Substitutions in a minibinder against a Dysosmobacter DUF6514 family protein

The target was a DUF6514 family protein from Dysosmobacter, possibly a single domain of it.

Target sequence: MEKSLAGIAWCKGNPVHYYLLTEELENELKLYGVSVSYLGETAQTRGLTLSYQGAMRLLDLLRRGTVTPVTACDVVMDWLLDQD

Starting binder sequence: SKEKRRRIRKIKRRIMALKQEKLRVLVEYLQTSKSESEKRASLERMMEFLIIMIKQAKEELKAVENSN

Co-folded model of the target and the binder:
Amino acid sequence: MEKSLAGIAWCKGNPVHYYLLTEELENELKLYGVSVSYLGETAQTRGLTLSYQGAMRLLDLLRRGTVTPVTACDVVMDWLLDQD
Amino acid sequence: SKEKRRRIRKIKRRIMALKQEKLRVLVEYLQTSKSESEKRASLERMMEFLIIMIKQAKEELKAVENSN
Repeated sequence: MEKSLAGIAWCKGNPVHYYLLTEELENELKLYGVSVSYLGETAQTRGLTLSYQGAMRLLDLLRRGTVTPVTACDVVMDWLLDQD
Repeated sequence: SKEKRRRIRKIKRRIMALKQEKLRVLVEYLQTSKSESEKRASLERMMEFLIIMIKQAKEELKAVENSN
């Protein structure tokens, strides 16, 4: 599984890092997830979508909202509920 | 109320789990040879079942959110 930095936001003067998680599957398929890190805490959700663009839109939503690890799972859950 | 919020969160978690399972089934389907027609048909039926379960869970969520 690969983890790549996709964005940074600033919360109370400290950085929040947003990572794209990539799992390589057979037949050149890739499965994407997200990870949020802030002040030594990390929250991640693997296996959210096959869509790179969908994962990047979620990461942008998290970044724009300055979402921290404490609330990340609920934001991801709500995002997933809105996907068809 | 606290009980309403707990119920809503539980249903949302169930929908999330169902969507993640459906994605896992889709991945297996895409990795299954077209010559394995029985396995592909079984995975198709499983995806159809998961779609129905997600729809029903979304209807339950809407009903709970709208209750007083």

All structures and binding effects described here were computed, and none was measured.

1. Q31→I gave a predicted gain. At this position, toward the end of the binder's first helix, glutamine and isoleucine both packed against target E26. A branched hydrocarbon may have suited the aliphatic part of that glutamate better than an amide did, although the unchanged contact left the reason open. This design became the parent.

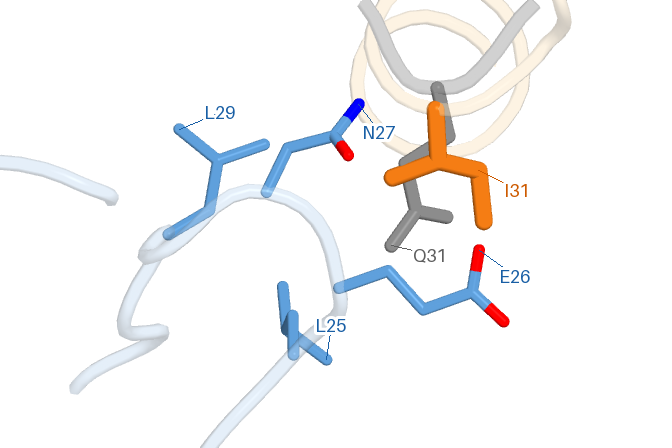
Binder Q31→I beside target L25, E26, N27 and L29, with the old side chain in gray, the new one in orange and target residues in blue. Dashes in these pictures mark polar contacts in a single prediction; the discussion ignores those that don't recur across predictions.

2. R13→Y + L23→F + V27→T was predicted to destabilize the complex severely. In the parent, these first-helix residues lay against nonpolar surface: R13 on target M77, L23 on target L31, L48, T49 and L50, and V27 on target L25 and L50. The design had no reliable pose. Crowding by the rings or a hydroxyl among leucines could have been responsible, and the parent was kept.

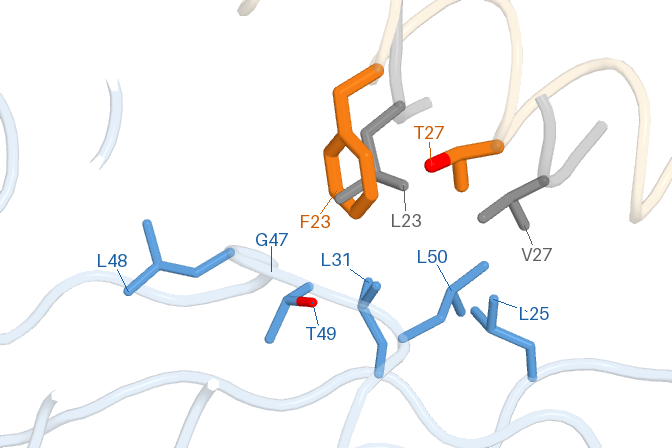
Binder L23→F and V27→T with target L25, L31 and G47 through L50.

3. R9→T + R13→A + K19→F produced a large predicted loss. Binder position 9 gave up its salt bridge with target D74, and A13 only grazed target M77. Binder K19 had hydrogen-bonded to the backbone of target L80, L81 and Q83, around the end of a helix, where exposed carbonyls generally welcome a cation. F19 could only pack on L80. The cost may have been shared among these losses, and none of the substitutions was retained.

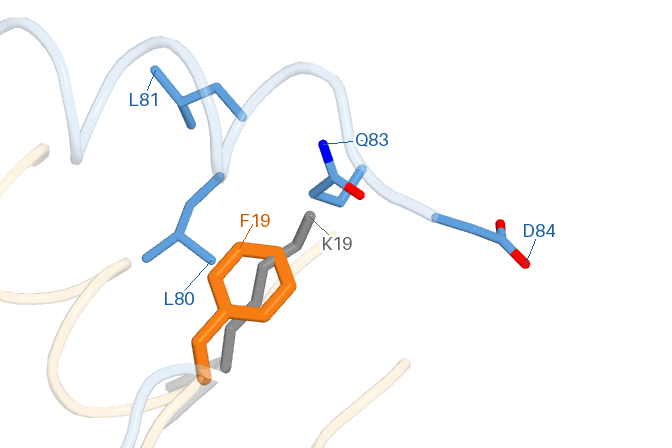
Binder K19→F near target L80, L81, Q83 and D84.

4. K10→Q + M16→F + Q20→L + L23→V raised predicted affinity. Binder L20 traded the glutamine's hydrogen bond to the target R46 backbone for packing on target L48 and L80, while F16 covered target M77 and L80 as methionine had. V23 made only light contact, and position 10 had no steady partner before or after. Binder K19 also gained packing on target L81, and V27 on target L31. Better burial of the target's leucines was a plausible cause, though no substitution was isolated. All four entered the new parent.

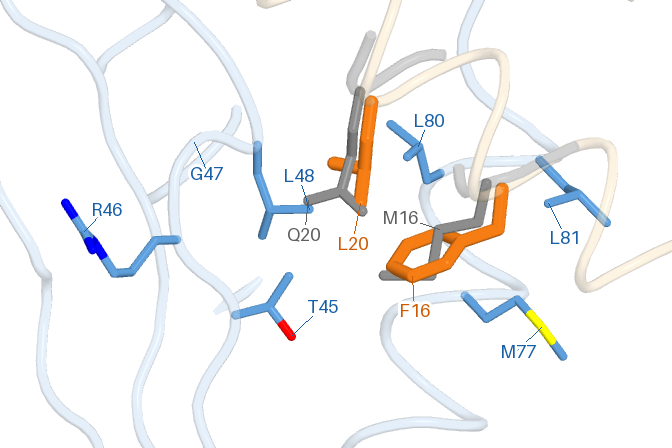
Binder M16→F and Q20→L with target T45 through L48, M77, L80 and L81.

5. V27→W had a strongly negative predicted effect. The valine had fitted against target L25 and L31, whereas tryptophan packed on L25 alone. Binder R13 also left target M77, I31 left target E26, and the backbone hydrogen bond between binder L30 and target N27 disappeared. Losses this widespread suggested that the indole was too bulky and disturbed the seating of the helix. Valine stayed.

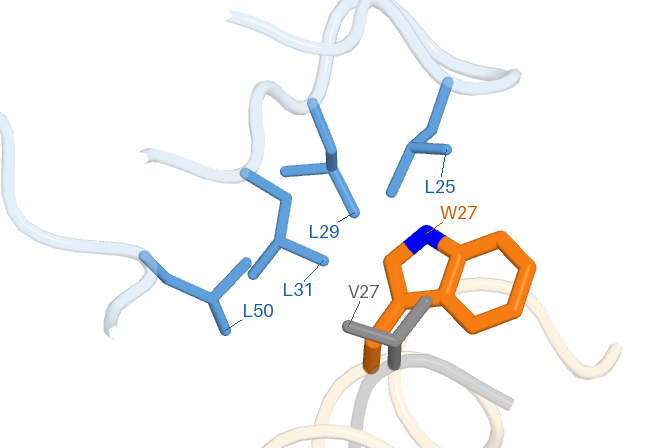
Binder V27→W among target L25, L29, L31 and L50.

6. I15→D + L20→K + V23→I + I31→S was predicted to be highly damaging. Binder K20 hydrogen-bonded to the target R46 backbone but abandoned the packing on target L48 and L80. D15 put a carboxylate against target L81, S31 only brushed target E26 and N27, and I23 remained as loosely engaged as valine. New packing of binder F16 on target T45 and binder L61 on target L81 did not compensate. Placing charges on nonpolar surface was the likeliest problem, and the parent stood.

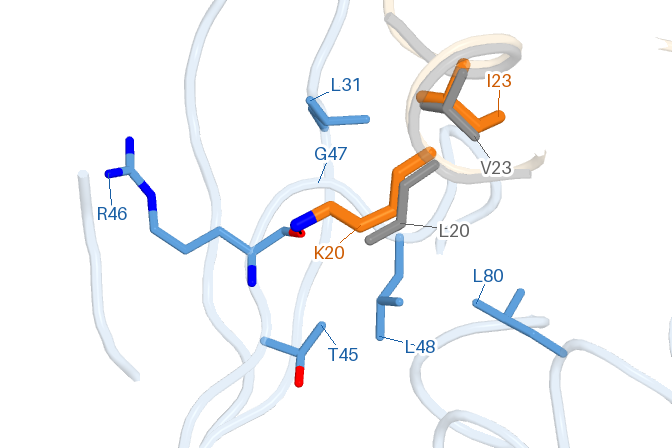
Binder L20→K and V23→I with target L31, T45 through L48, and L80.

7. R13→Q was predicted to be tolerated, with essentially no change. Glutamine packed on target M77 just as arginine had. This suggested that the contact depended on the side chain's methylene groups and did not need a positive charge. With no advantage to the substitution, the parent kept R13.

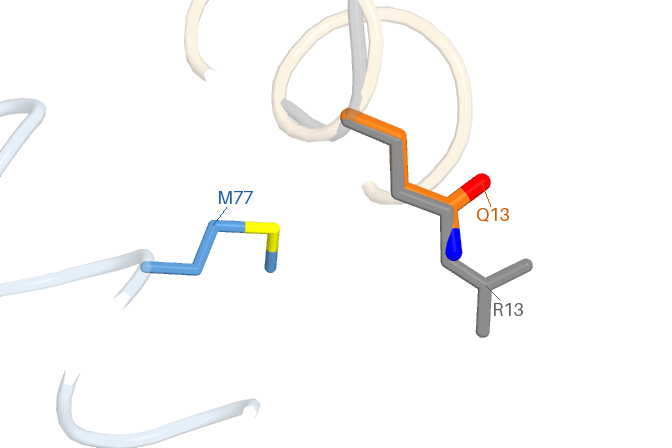
Binder R13→Q next to target M77.

8. With K12→E + K19→R + L30→R, predicted affinity was far lower. Binder K12 had packed on target M77 and L81 and formed a salt bridge with target D78. E12 held no steady contact, as might be expected for an acid placed near an aspartate. The binder shifted, with R19 pairing with target D82 and R30 with target D74, far from its former partners N27 and L29. These salt bridges came with lost packing at binder R13, L20 and V27, and the design was dropped.

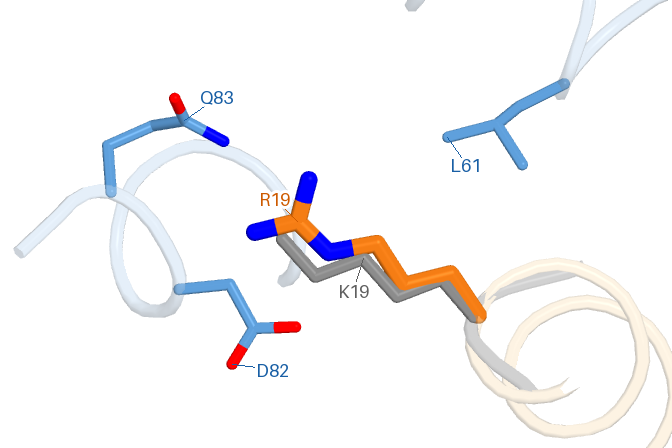
Binder K19→R with target L61, D82 and Q83, the old binder laid onto the new pose.

9. R13→A + I15→R + K19→Q led to a large predicted loss. No dependable pose emerged, so only the old contacts offered clues. The design shortened the binder side chain on target M77, put a charge where I15 had covered target L81, and removed the amine that bonded to the target backbone around L80. Their separate effects could not be resolved, and the parent was unchanged.

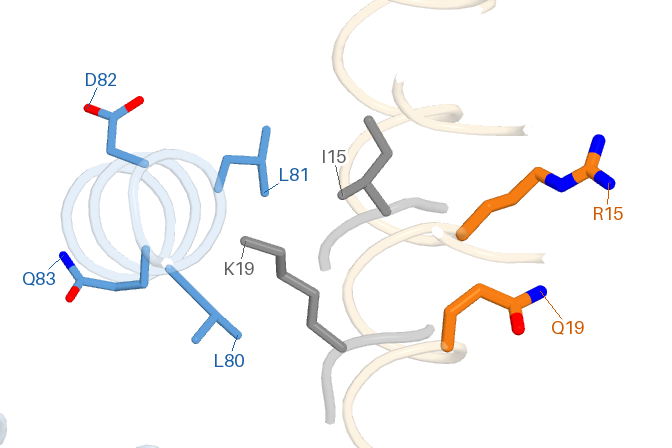
Binder K19→Q and I15→R near target L80 through Q83, the variant laid onto the parent's pose.

10. For K12→R + R13→L + I15→T + K19→R, the predicted effect was sharply negative. The binder could not be placed with confidence, even though both lysine substitutions conserved charge. Arginine's broad guanidinium might have fitted poorly at target D78 or the target backbone near L80, and threonine offered target L81 less hydrocarbon than isoleucine. These remained conjectures, and nothing was carried forward.

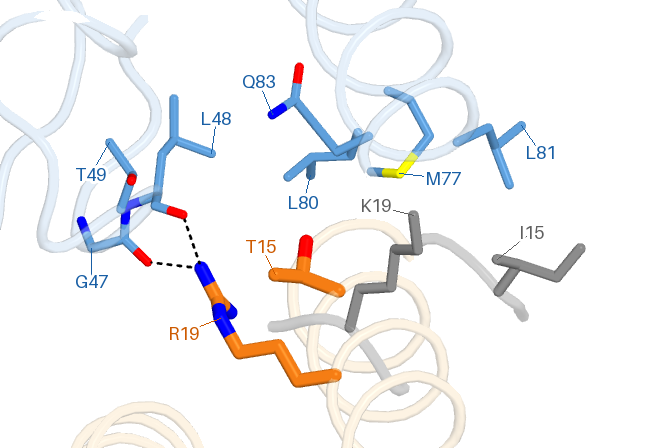
Binder K19→R and I15→T with target G47 through T49, M77, L80, L81 and Q83.

11. K19→L + L20→V + V27→A + E59→A left predicted affinity about level. Binder L19 lost the lysine's backbone hydrogen bonds but packed on target L80, L81 and D84. V20 and A27 touched the target only lightly, and position 59, in the second helix, stayed out of steady contact. Binder L30 lost its hydrogen bond to target N27, while F16 and V23 gained packing on target L48 and binder K22 formed a salt bridge with target D84. The gains may have offset the losses, so K19 was replaceable in this setting. The parent was retained.

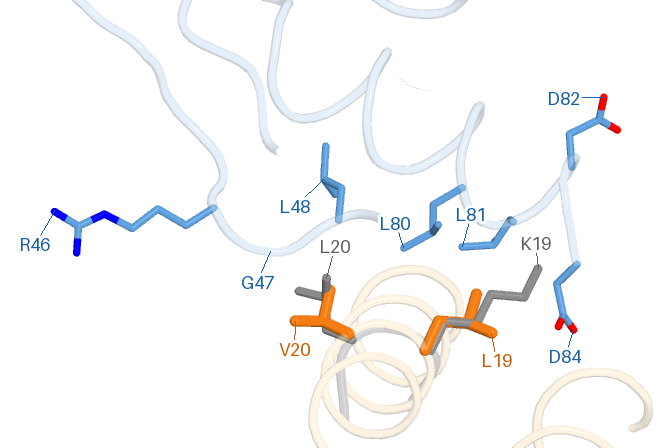
Binder K19→L and L20→V with target R46 through L48, L80 through D82, and D84.

12. I15→P was predicted to destabilize the complex greatly. The isoleucine had packed on target L81, and the proline design yielded no trustworthy pose. Proline lacks the amide hydrogen needed within a helix, so it probably distorted the stretch carrying binder K12, F16 and K19 as well as changing the local packing. I15 was kept.

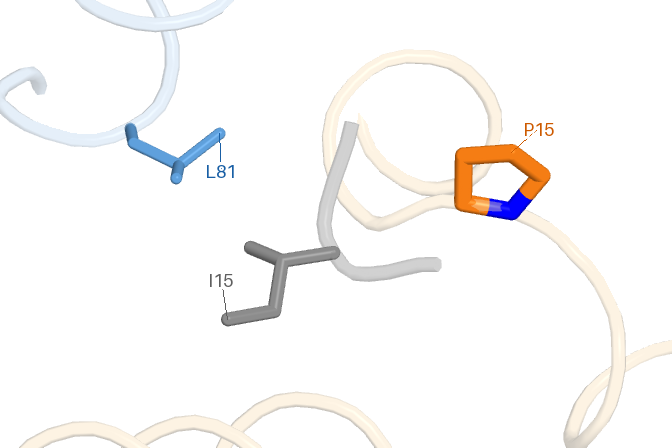
Binder I15→P beside target L81, the variant laid onto the parent's pose.

13. K12→Y + K19→A + V27→A brought a steep predicted loss. Binder Y12 still packed on target M77 and L81, but a neutral hydrogen bond replaced the salt bridge with target D78. A19 kept only packing on target L80, and binder R13 and L30 lost their respective contacts with target M77 and N27. Since A27 had been accommodated in design 11, the lysine substitutions were the stronger suspects. The design was set aside.

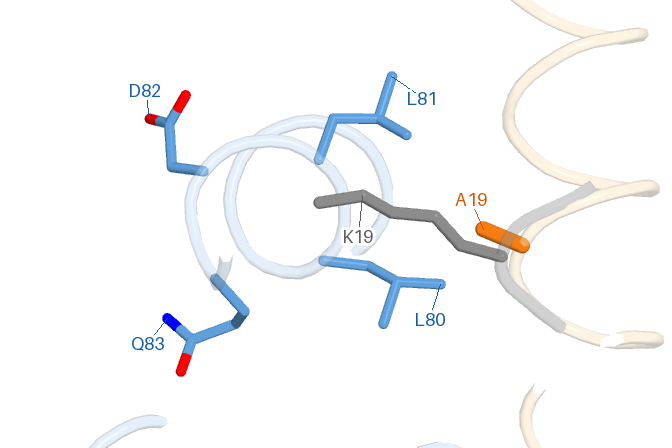
Binder K19→A near target L80 through Q83.

14. K12→F + R13→K + K19→T + K22→E was predicted to be very damaging. No pose was reliable enough to read. Binder F12 could not have formed the salt bridge with target D78, T19 was probably too short to replace the lysine's contacts, and E22 put an acid near target D84. Removing positive charge opposite this acidic stretch may have contributed. The parent stayed in place.

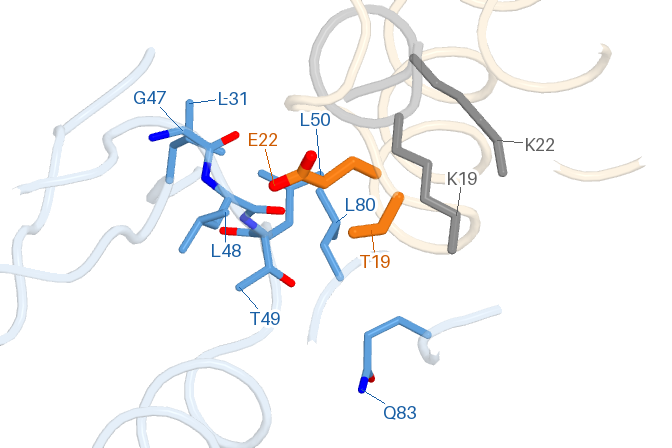
Binder K19→T and K22→E with target L31, G47 through L50, L80 and Q83, the variant laid onto the parent's pose.

15. I15→V + F16→L + V23→I + I31→Y lowered predicted affinity drastically. The placement of the binder became uncertain, and the contacts did not explain why. Smaller side chains at binder positions 15 and 16 may have covered target M77, L80 and L81 less fully, or tyrosine may have crowded target E26. Hydrophobic character alone appeared insufficient, and the design went no further.

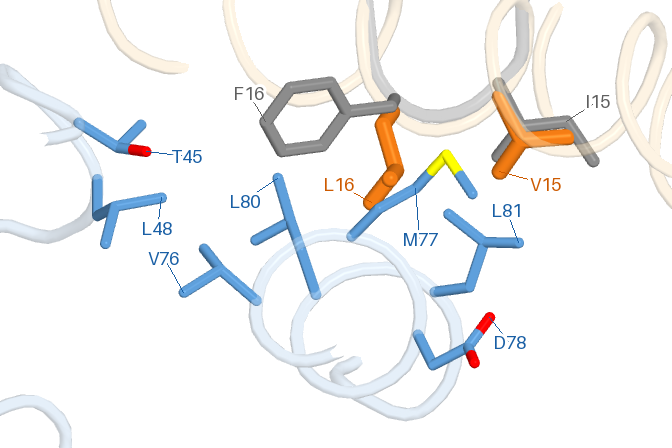
Binder F16→L and I15→V with target T45, L48, V76 through D78, L80 and L81, the variant laid onto the parent's pose.

16. R9→Y + V27→A + M53→Q was predicted to be advantageous. Binder R9, salt-bridged to target D74 in the starting design, had no steady contact in the parent. Y9 hydrogen-bonded to D74 and packed on both D74 and target M77, suiting a spot where an acid adjoins nonpolar surface. A27 only skimmed target L25, L29 and L50, binder V23 settled onto target L48, and binder L30 lost its hydrogen bond to target N27. Position 53, in the second helix, had no steady contact either way. Tyrosine was a plausible source of the gain but was not tested alone. This design became the parent.

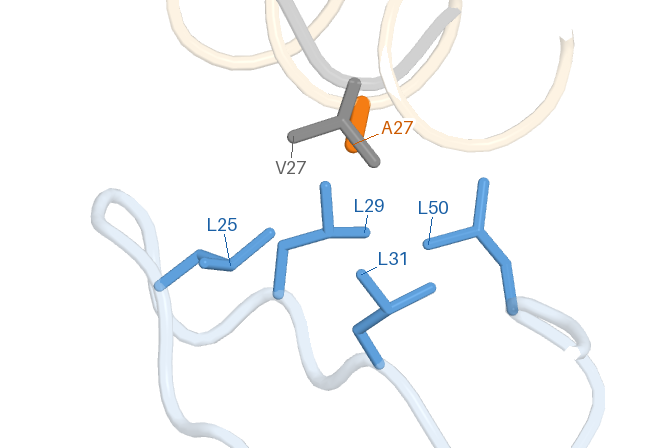
Binder V27→A among target L25, L29, L31 and L50.

17. F16→T + K19→I + V23→E + R24→H gave a large predicted loss. Binder T16 reached target L81 but no longer V76, and I19 kept only packing on target L80. E23 left target L48 to pack on T49 and L50 and hydrogen-bond to the L50 backbone. H24 bonded to the target G47 backbone but lost the arginine's salt bridge with target E23. Binder Y9 and R13 also lost packing. The new hydrogen bonds apparently could not repay these losses, and the parent was kept.

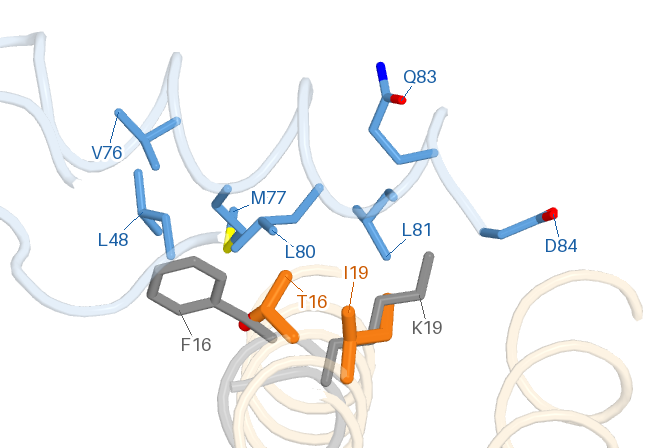
Binder F16→T and K19→I with target L48, V76, M77, L80, L81, Q83 and D84.

Design 16 was the best overall, with a confidently modelled interface and predicted affinity far higher than at the start. It carried R9→Y + K10→Q + M16→F + Q20→L + L23→V + V27→A + Q31→I + M53→Q.

Final binder sequence: SKEKRRRIYQIKRRIFALKLEKVRVLAEYLITSKSESEKRASLERMMEFLIIQIKQAKEELKAVENSN

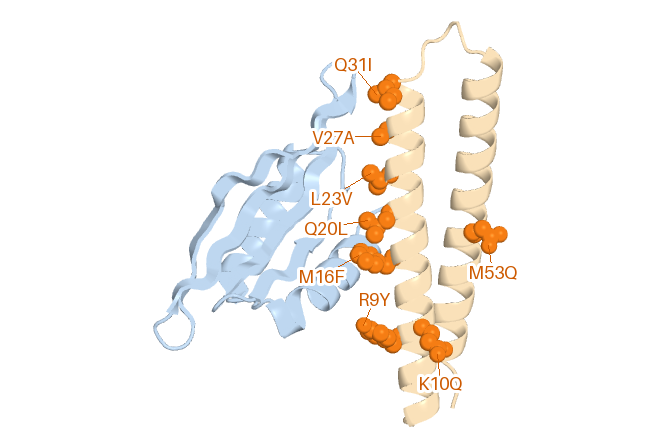
The final complex, with the target in pale blue, the binder in pale orange and side chains that differ from the start as orange spheres.

The predictions favored an unbroken first helix with a nonpolar core at the interface: binder I15 on target L81, aromatic F16 on target V76, M77 and L80, and L20 on target T45, L48 and L80. Farther along, they favored compact side chains at binder positions 23 and 27, facing the target's leucines, followed by aliphatic L26, L30 and I31 on target L50, L29 and E26, respectively.

Around that core, the preferred residues combined packing with a polar bond: binder Y9 with target D74, K12 with target D78, K19 with the target backbone at L80, L81 and Q83, and R24 with target E23. Position 13 accepted arginine or glutamine against target M77. Every design that replaced K12 fared much worse, as did all that replaced K19 except the one with leucine, although each carried other substitutions.

The clearest things to avoid, each predicted from a single substitution, were proline at binder position 15 and tryptophan at 27. The combined designs argued more tentatively against charges at positions 15, 20 and 23, smaller side chains at 16, and acids at 12 or 22, opposite the target's aspartates.